Biochemist: The target is dual specificity protein phosphatase 23 from Multicrustacea: MAAQPYNFSWMVPGEICACARPDRRAHAQFLRDAGVRYVVCLSDDLPPAPYPDLHIQTIPVEEFEPPTLDQIHEFIGICELARARQVAVCVHCRMGRGRTGVMLACYLIRYQGQVPQQAISNVRFKRPYSIETWEQEFVVKDYYDHWTKVRTV

The starting binder is a 70-residue minibinder: EIEVENMSDREARRELYEYYRALVYDYSGDPPASRPDFDSEDGRLWYAYYEARKRGLISLRDILRAVRRR

This is the structural model for those sequences.
Amino acid sequence: MAAQPYNFSWMVPGEICACARPDRRAHAQFLRDAGVRYVVCLSDDLPPAPYPDLHIQTIPVEEFEPPTLDQIHEFIGICELARARQVAVCVHCRMGRGRTGVMLACYLIRYQGQVPQQAISNVRFKRPYSIETWEQEFVVKDYYDHWTKVRTV
Amino acid sequence: EIEVENMSDREARRELYEYYRALVYDYSGDPPASRPDFDSEDGRLWYAYYEARKRGLISLRDILRAVRRR
């Protein structure tokens, strides 16, 4: 029986959603029924439980720390795979706020052409209390700066 | 300050988290559309802290001392 994970919402309907840690089989069922086929787990302390037909990738980021640029690129690589298959990605951490919010903002920069302030504001409006530290905010800016340089080469 | 001098990194991180969160969100939890403004004086200061910490030039306690003096 499917059940919505805590703090679940779509950032971009049909493309990318976020939630707190989906720690029940019913949560995984809900995500799969919603069209998710890739789940990115950002928690640094708990392994994800396997679930049929979900590709679960762990990119562990310590709570209240920013992901590194390499970790953001790993996340975007998974998003590229999902977009090529026209399936959705779910990204989560413990509460679905800080670390998760950074990845959502980077998605908006990469795929919707947003600038860092716009992406951060949009994530925070959809998901209150997202992107919890100054370092998390500024790695979004670093990602944007890096991405714009790669595009011009 | 004597209390900052005795803090662990984890304690300093929590203090900085609460301080920065209060700058970003009002008490009701509504995010202001203009925060963070990377071009504001506060935004430039916090970016300088981020760059310095990334390079290992300062600690979380150093940032907390500087923030509390403001």

Where does it sit?

Structural biologist: On a mostly helical patch, where the target's I120, W134 and F138 lie among charged residues such as R124, E135, E137, K141 and D142. The binder covers it with three helices and the long loop between the first two. All structures and binding outcomes here are predicted, not measured.

Biochemist: What does R35P, in that loop, do?

Structural biologist: It is predicted to boost binding. Arginine only grazes the target's S121 and R124, whereas proline rests against Q117 and S121 and may stiffen the loop. The binder's Y25 gains a hydrogen bond to target E137, though its A33 loses one to S121. This variant becomes the current lead.

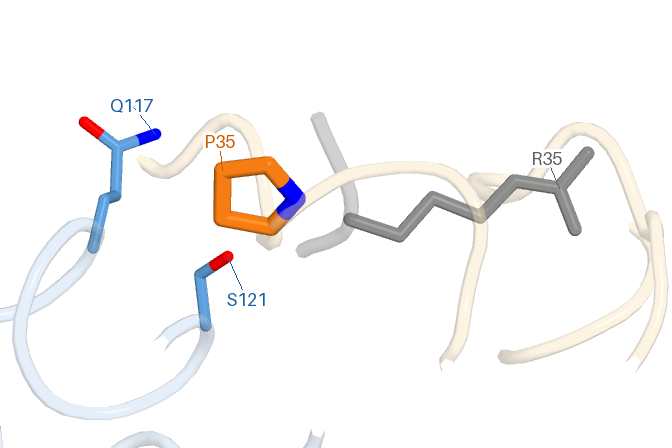
R35P beside target Q117 and S121, with the old side chain gray, the new one orange and target residues blue. Each close-up shows one of several predicted models, with close polar atoms joined by dashes; the text goes by what most predictions agree on, which may be fewer bonds.

Biochemist: And L16F, in the first helix?

Structural biologist: A large predicted loss. Leucine sits against the target's W134, and with phenylalanine no reliable binding arrangement emerges. The rigid ring may be too bulky there.

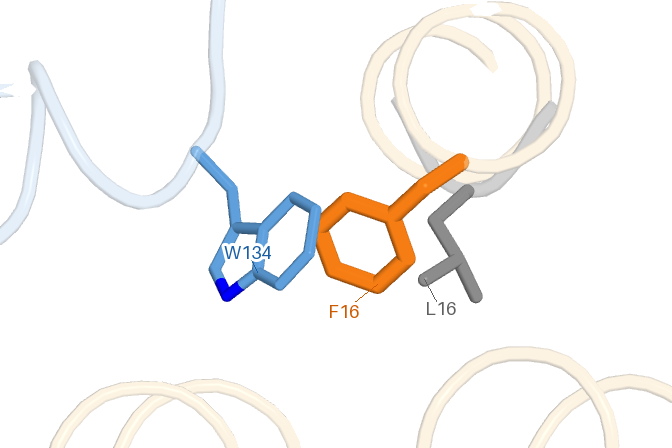
L16F overlaid on the earlier pose, with target W134.

Biochemist: What about W46M, in the second helix?

Structural biologist: It is expected to reduce affinity. Methionine touches the target's W134 and F138 just as tryptophan does, but perhaps covers them less fully in this setting. The binder's R10 also loses contact with target F64.

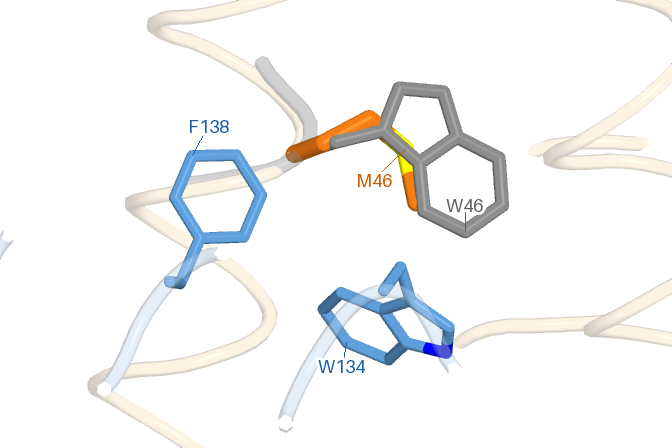
W46M with target W134 and F138.

Biochemist: Further along that helix, R53Y?

Structural biologist: That is predicted to diminish binding. Arginine forms salt bridges with the target's E65 and E135, while uncharged tyrosine merely brushes E135. Losing those pairings probably contributes.

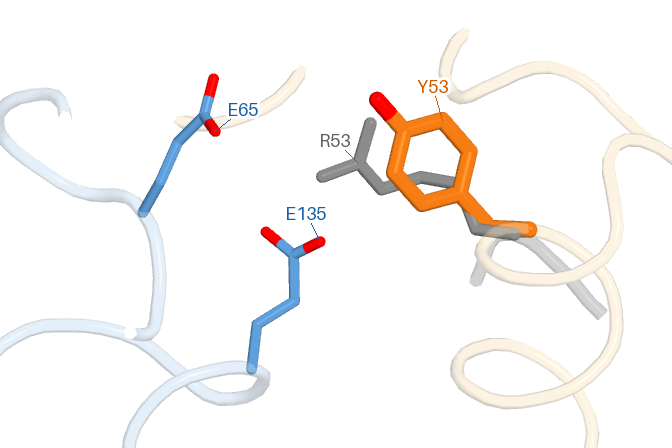
R53Y with target E65 and E135.

Biochemist: How does R13N fare, in the first helix?

Structural biologist: Affinity is expected to fall sharply. Arginine lies against the target's F64 and T133 and pairs with E65. Asparagine has neither the reach nor the charge, which may be why the variant finds no dependable pose.

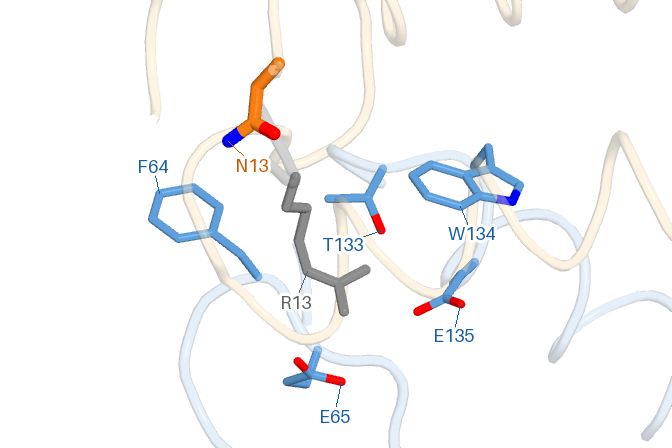
R13N overlaid on the earlier pose, with target F64, E65, T133, W134 and E135.

Biochemist: Suppose R13N comes with the loop mutations D30E and F38E?

Structural biologist: Again a large predicted loss, with no convincing complex. In the current lead, D30 skims the target's Y129, and F38 nestles against Q117, F138 and K141. R13N alone does comparable damage, so we cannot judge the other two mutations.

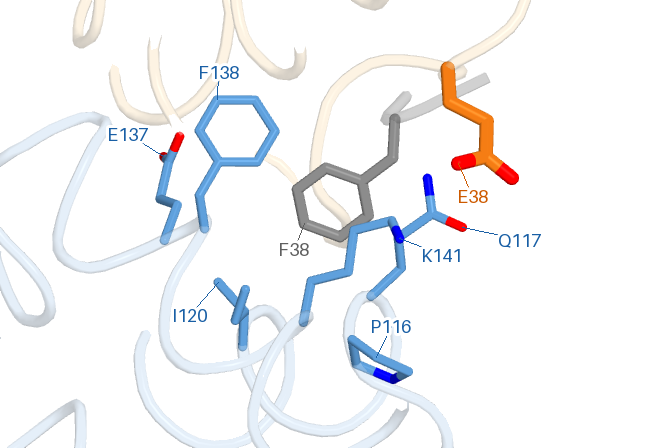
F38E overlaid on the earlier pose, with target P116, Q117, I120, E137, F138 and K141.

Biochemist: And Y20H, P31E and F38Q together?

Structural biologist: They are predicted to diminish binding greatly. At position 20, in the first helix, histidine keeps the target's W134 but gives up tyrosine's contact with F138 and hydrogen bond to E137. Q38 still touches F138 and hydrogen-bonds to K141, but leaves Q117. Neither residue at 31 has a lasting contact. Two large rings go at once, a plausible cause, though blame cannot be divided.

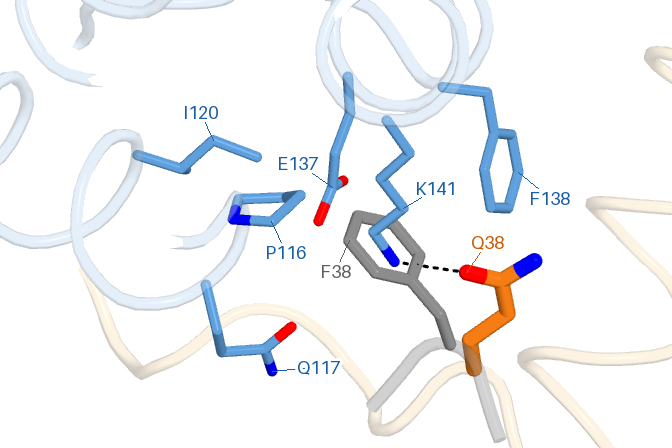
F38Q with target P116, Q117, I120, E137, F138 and K141.

Biochemist: What about F38S alone?

Structural biologist: Expect a steep drop in predicted affinity. Phenylalanine's contacts with the target's Q117, F138 and K141 give way to an uncertain pose. Its broad nonpolar face probably anchors the loop, which small, polar serine could hardly do.

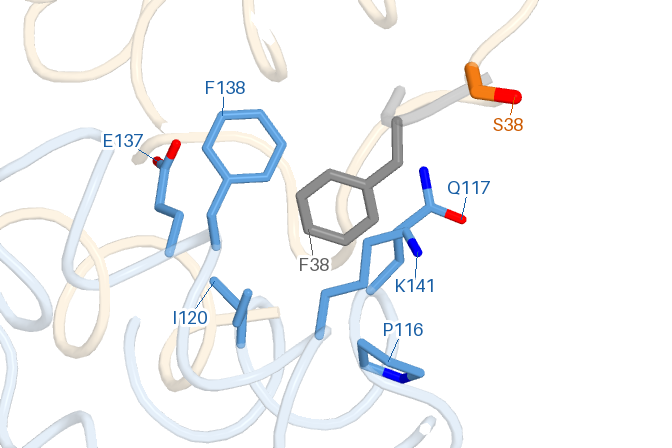
F38S overlaid on the earlier pose, with target P116, Q117, I120, E137, F138 and K141.

Biochemist: Elsewhere in the loop, P32Q?

Structural biologist: It is expected to enhance affinity. Proline leans on the target's R124, while glutamine makes no consistent contact, so the contacts don't explain the gain. The current lead now carries R35P and P32Q.

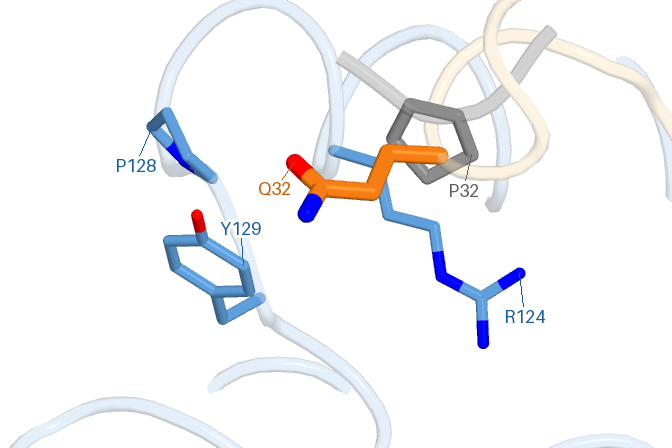
P32Q with target R124, P128 and Y129.

Biochemist: What happens with Y20N?

Structural biologist: A large predicted loss. Tyrosine lies against the target's W134, E137 and F138 and hydrogen-bonds to E137; asparagine keeps only W134. The binder shifts, and its Y17 loses target R124, E132 and T133. Tyrosine's length seems to let it pack and reach the carboxylate at once.

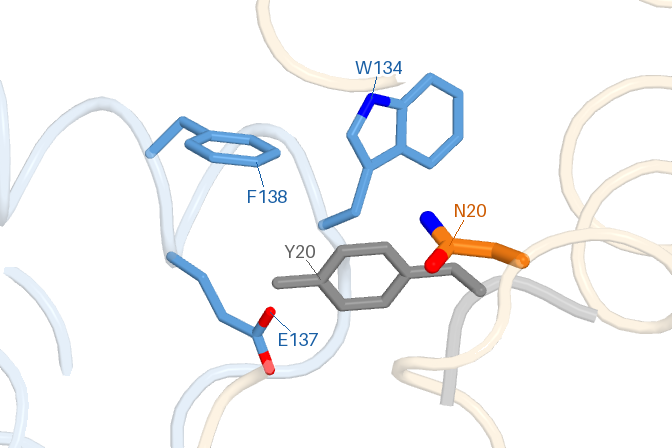
Y20N with target W134, E137 and F138.

Biochemist: And E51L, in the second helix?

Structural biologist: It is predicted to diminish binding severely. Glutamate sits near the target's D142, so removing a like charge might look helpful, yet the leucine variant has no trustworthy pose. The contacts offer no explanation.

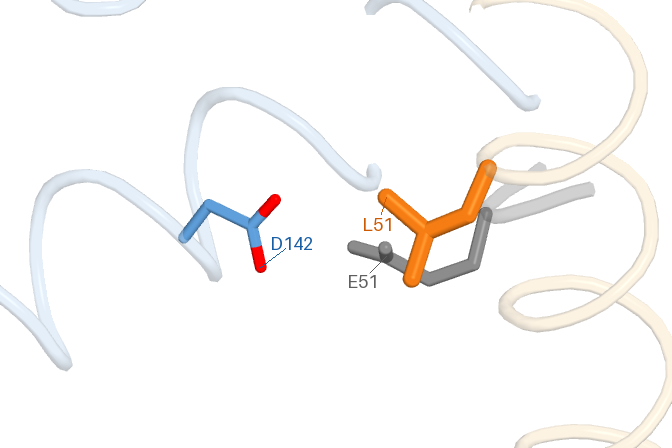
E51L overlaid on the earlier pose, with target D142.

Biochemist: Back in the first helix, Y17N?

Structural biologist: Predicted binding is essentially unchanged. Tyrosine hydrogen-bonds to the target's R124 and touches E132, T133 and W134. Asparagine keeps T133 and hydrogen-bonds to the W134 backbone, while the binder's P31 picks up target P128 and Y129. The exchanges may cancel out, and the current lead stays.

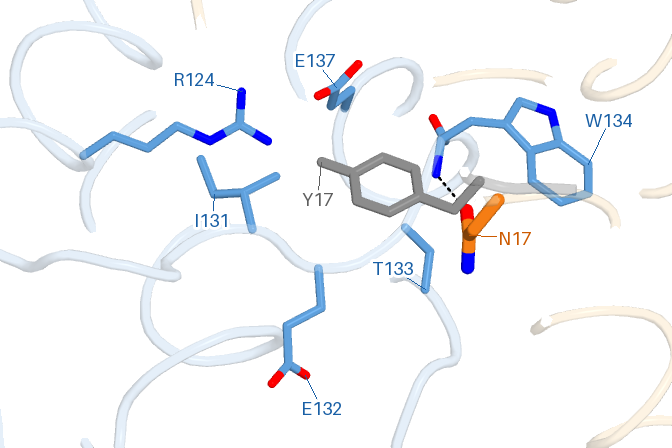
Y17N with target R124, I131, E132, T133, W134 and E137.

Biochemist: What if Y17N is combined with W46M and, in the third helix, L60Y?

Structural biologist: That is a predicted gain. N17 again bonds to the target's W134 backbone, and M46 keeps W134 and F138, though not tryptophan's backbone hydrogen bond to W134. Leucine at 60 touches only W134, whereas tyrosine also reaches E135 and hydrogen-bonds to it. The binder's R13 gains a salt bridge to E135, its R53 loses those to E65 and E135, and its Q32 meets target P128 and the R124 backbone.

Y60 suits this mix of ring and carboxylate, but it never appears alone, so the credit belongs to the combination. All three mutations join the current lead.

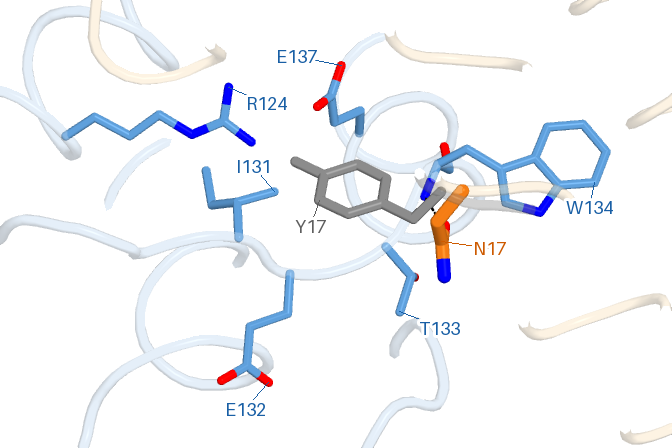
Y17N with target R124, I131, E132, T133, W134 and E137.

Biochemist: What does Q32E do?

Structural biologist: Expected affinity stays about level. Both residues rest on the target's P128 and Y129 and hydrogen-bond to the Y129 backbone. Glutamate loses the bond to the R124 backbone, apparently at little cost. The current lead keeps glutamine.

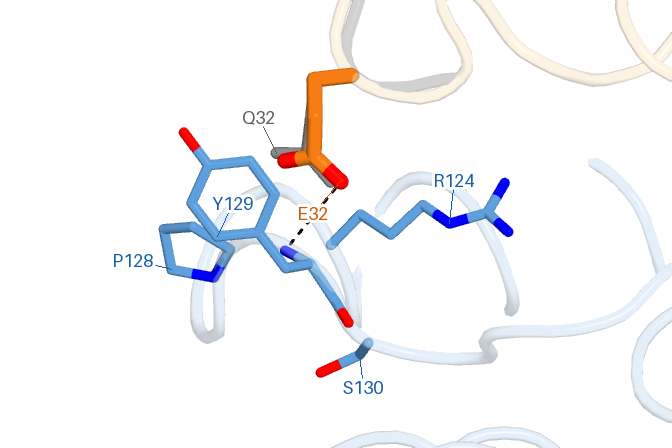
Q32E with target R124, P128, Y129 and S130.

Biochemist: And R53K?

Structural biologist: It is expected to reduce affinity sharply. Arginine now only brushes the target's E135, lysine has no stable contact, and the binder's P36 loses target Q117. Positive charge alone seems insufficient, but these small changes don't account for the size of the loss.

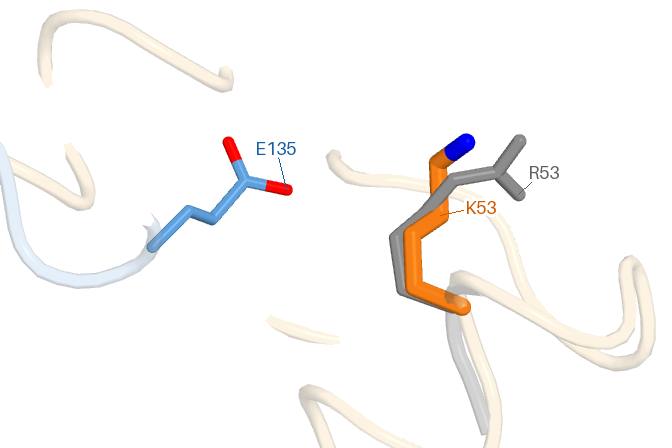
R53K with target E135.

Biochemist: What about D39E, in the long loop?

Structural biologist: A large predicted loss. Aspartate grazes the target's Q117, glutamate makes no regular contact, and the binder's Q32 loses its hydrogen bond to the target's Y129 backbone. The extra methylene might disturb the loop's shape, but that is conjecture.

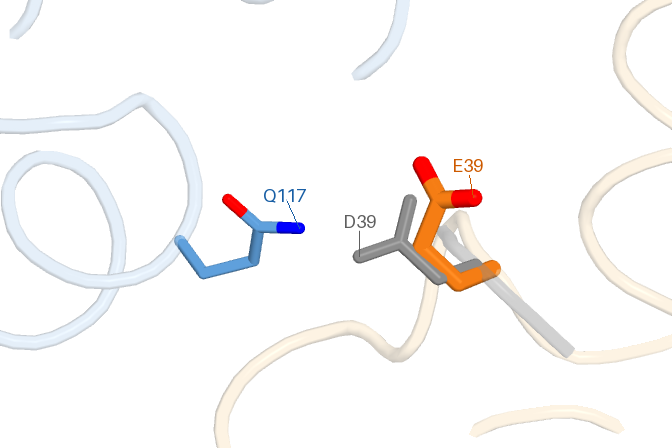
D39E with target Q117.

Biochemist: Which design is best overall?

Structural biologist: The one carrying Y17N, P32Q, R35P, W46M and L60Y. It has a confidently modelled interface and is predicted to bind far better than the starting design.

Its sequence is: EIEVENMSDREARRELNEYYRALVYDYSGDPQASPPDFDSEDGRLMYAYYEARKRGLISYRDILRAVRRR

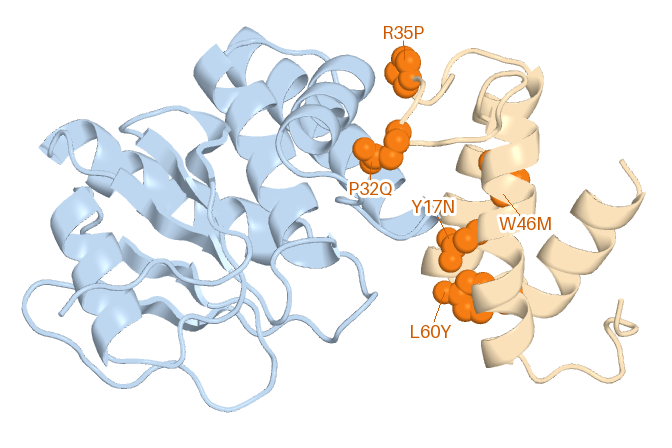
The final complex, with the target pale blue, the binder pale orange and side chains that differ from the start as orange spheres.

Biochemist: So what does this target want from a binder?

Structural biologist: The predictions favor close nonpolar cover over the target's W134 and F138, supplied by the binder's L16, Y20, F38, M46, Y47, Y50, Y60 and I63. The tyrosines also hydrogen-bond to the target's surrounding acids: Y20 and Y25 to E137, Y47 and Y50 to D142, and Y60 to E135. Positive side chains complete the rim, with binder R13 pairing with target E65 and E135, and binder K54 with target D142. In the loop, they favor proline at 35 and accept glutamine or glutamate at 32, while position 17 takes tyrosine or asparagine.

They argue against small polar residues at binder positions 13, 20 and 38, and against phenylalanine at 16. Methionine at 46 is favored only together with N17 and Y60. D39, E51 and R53 are best kept despite their sparse or unpromising contacts, since every replacement tried there, even a conservative one, is predicted to diminish binding.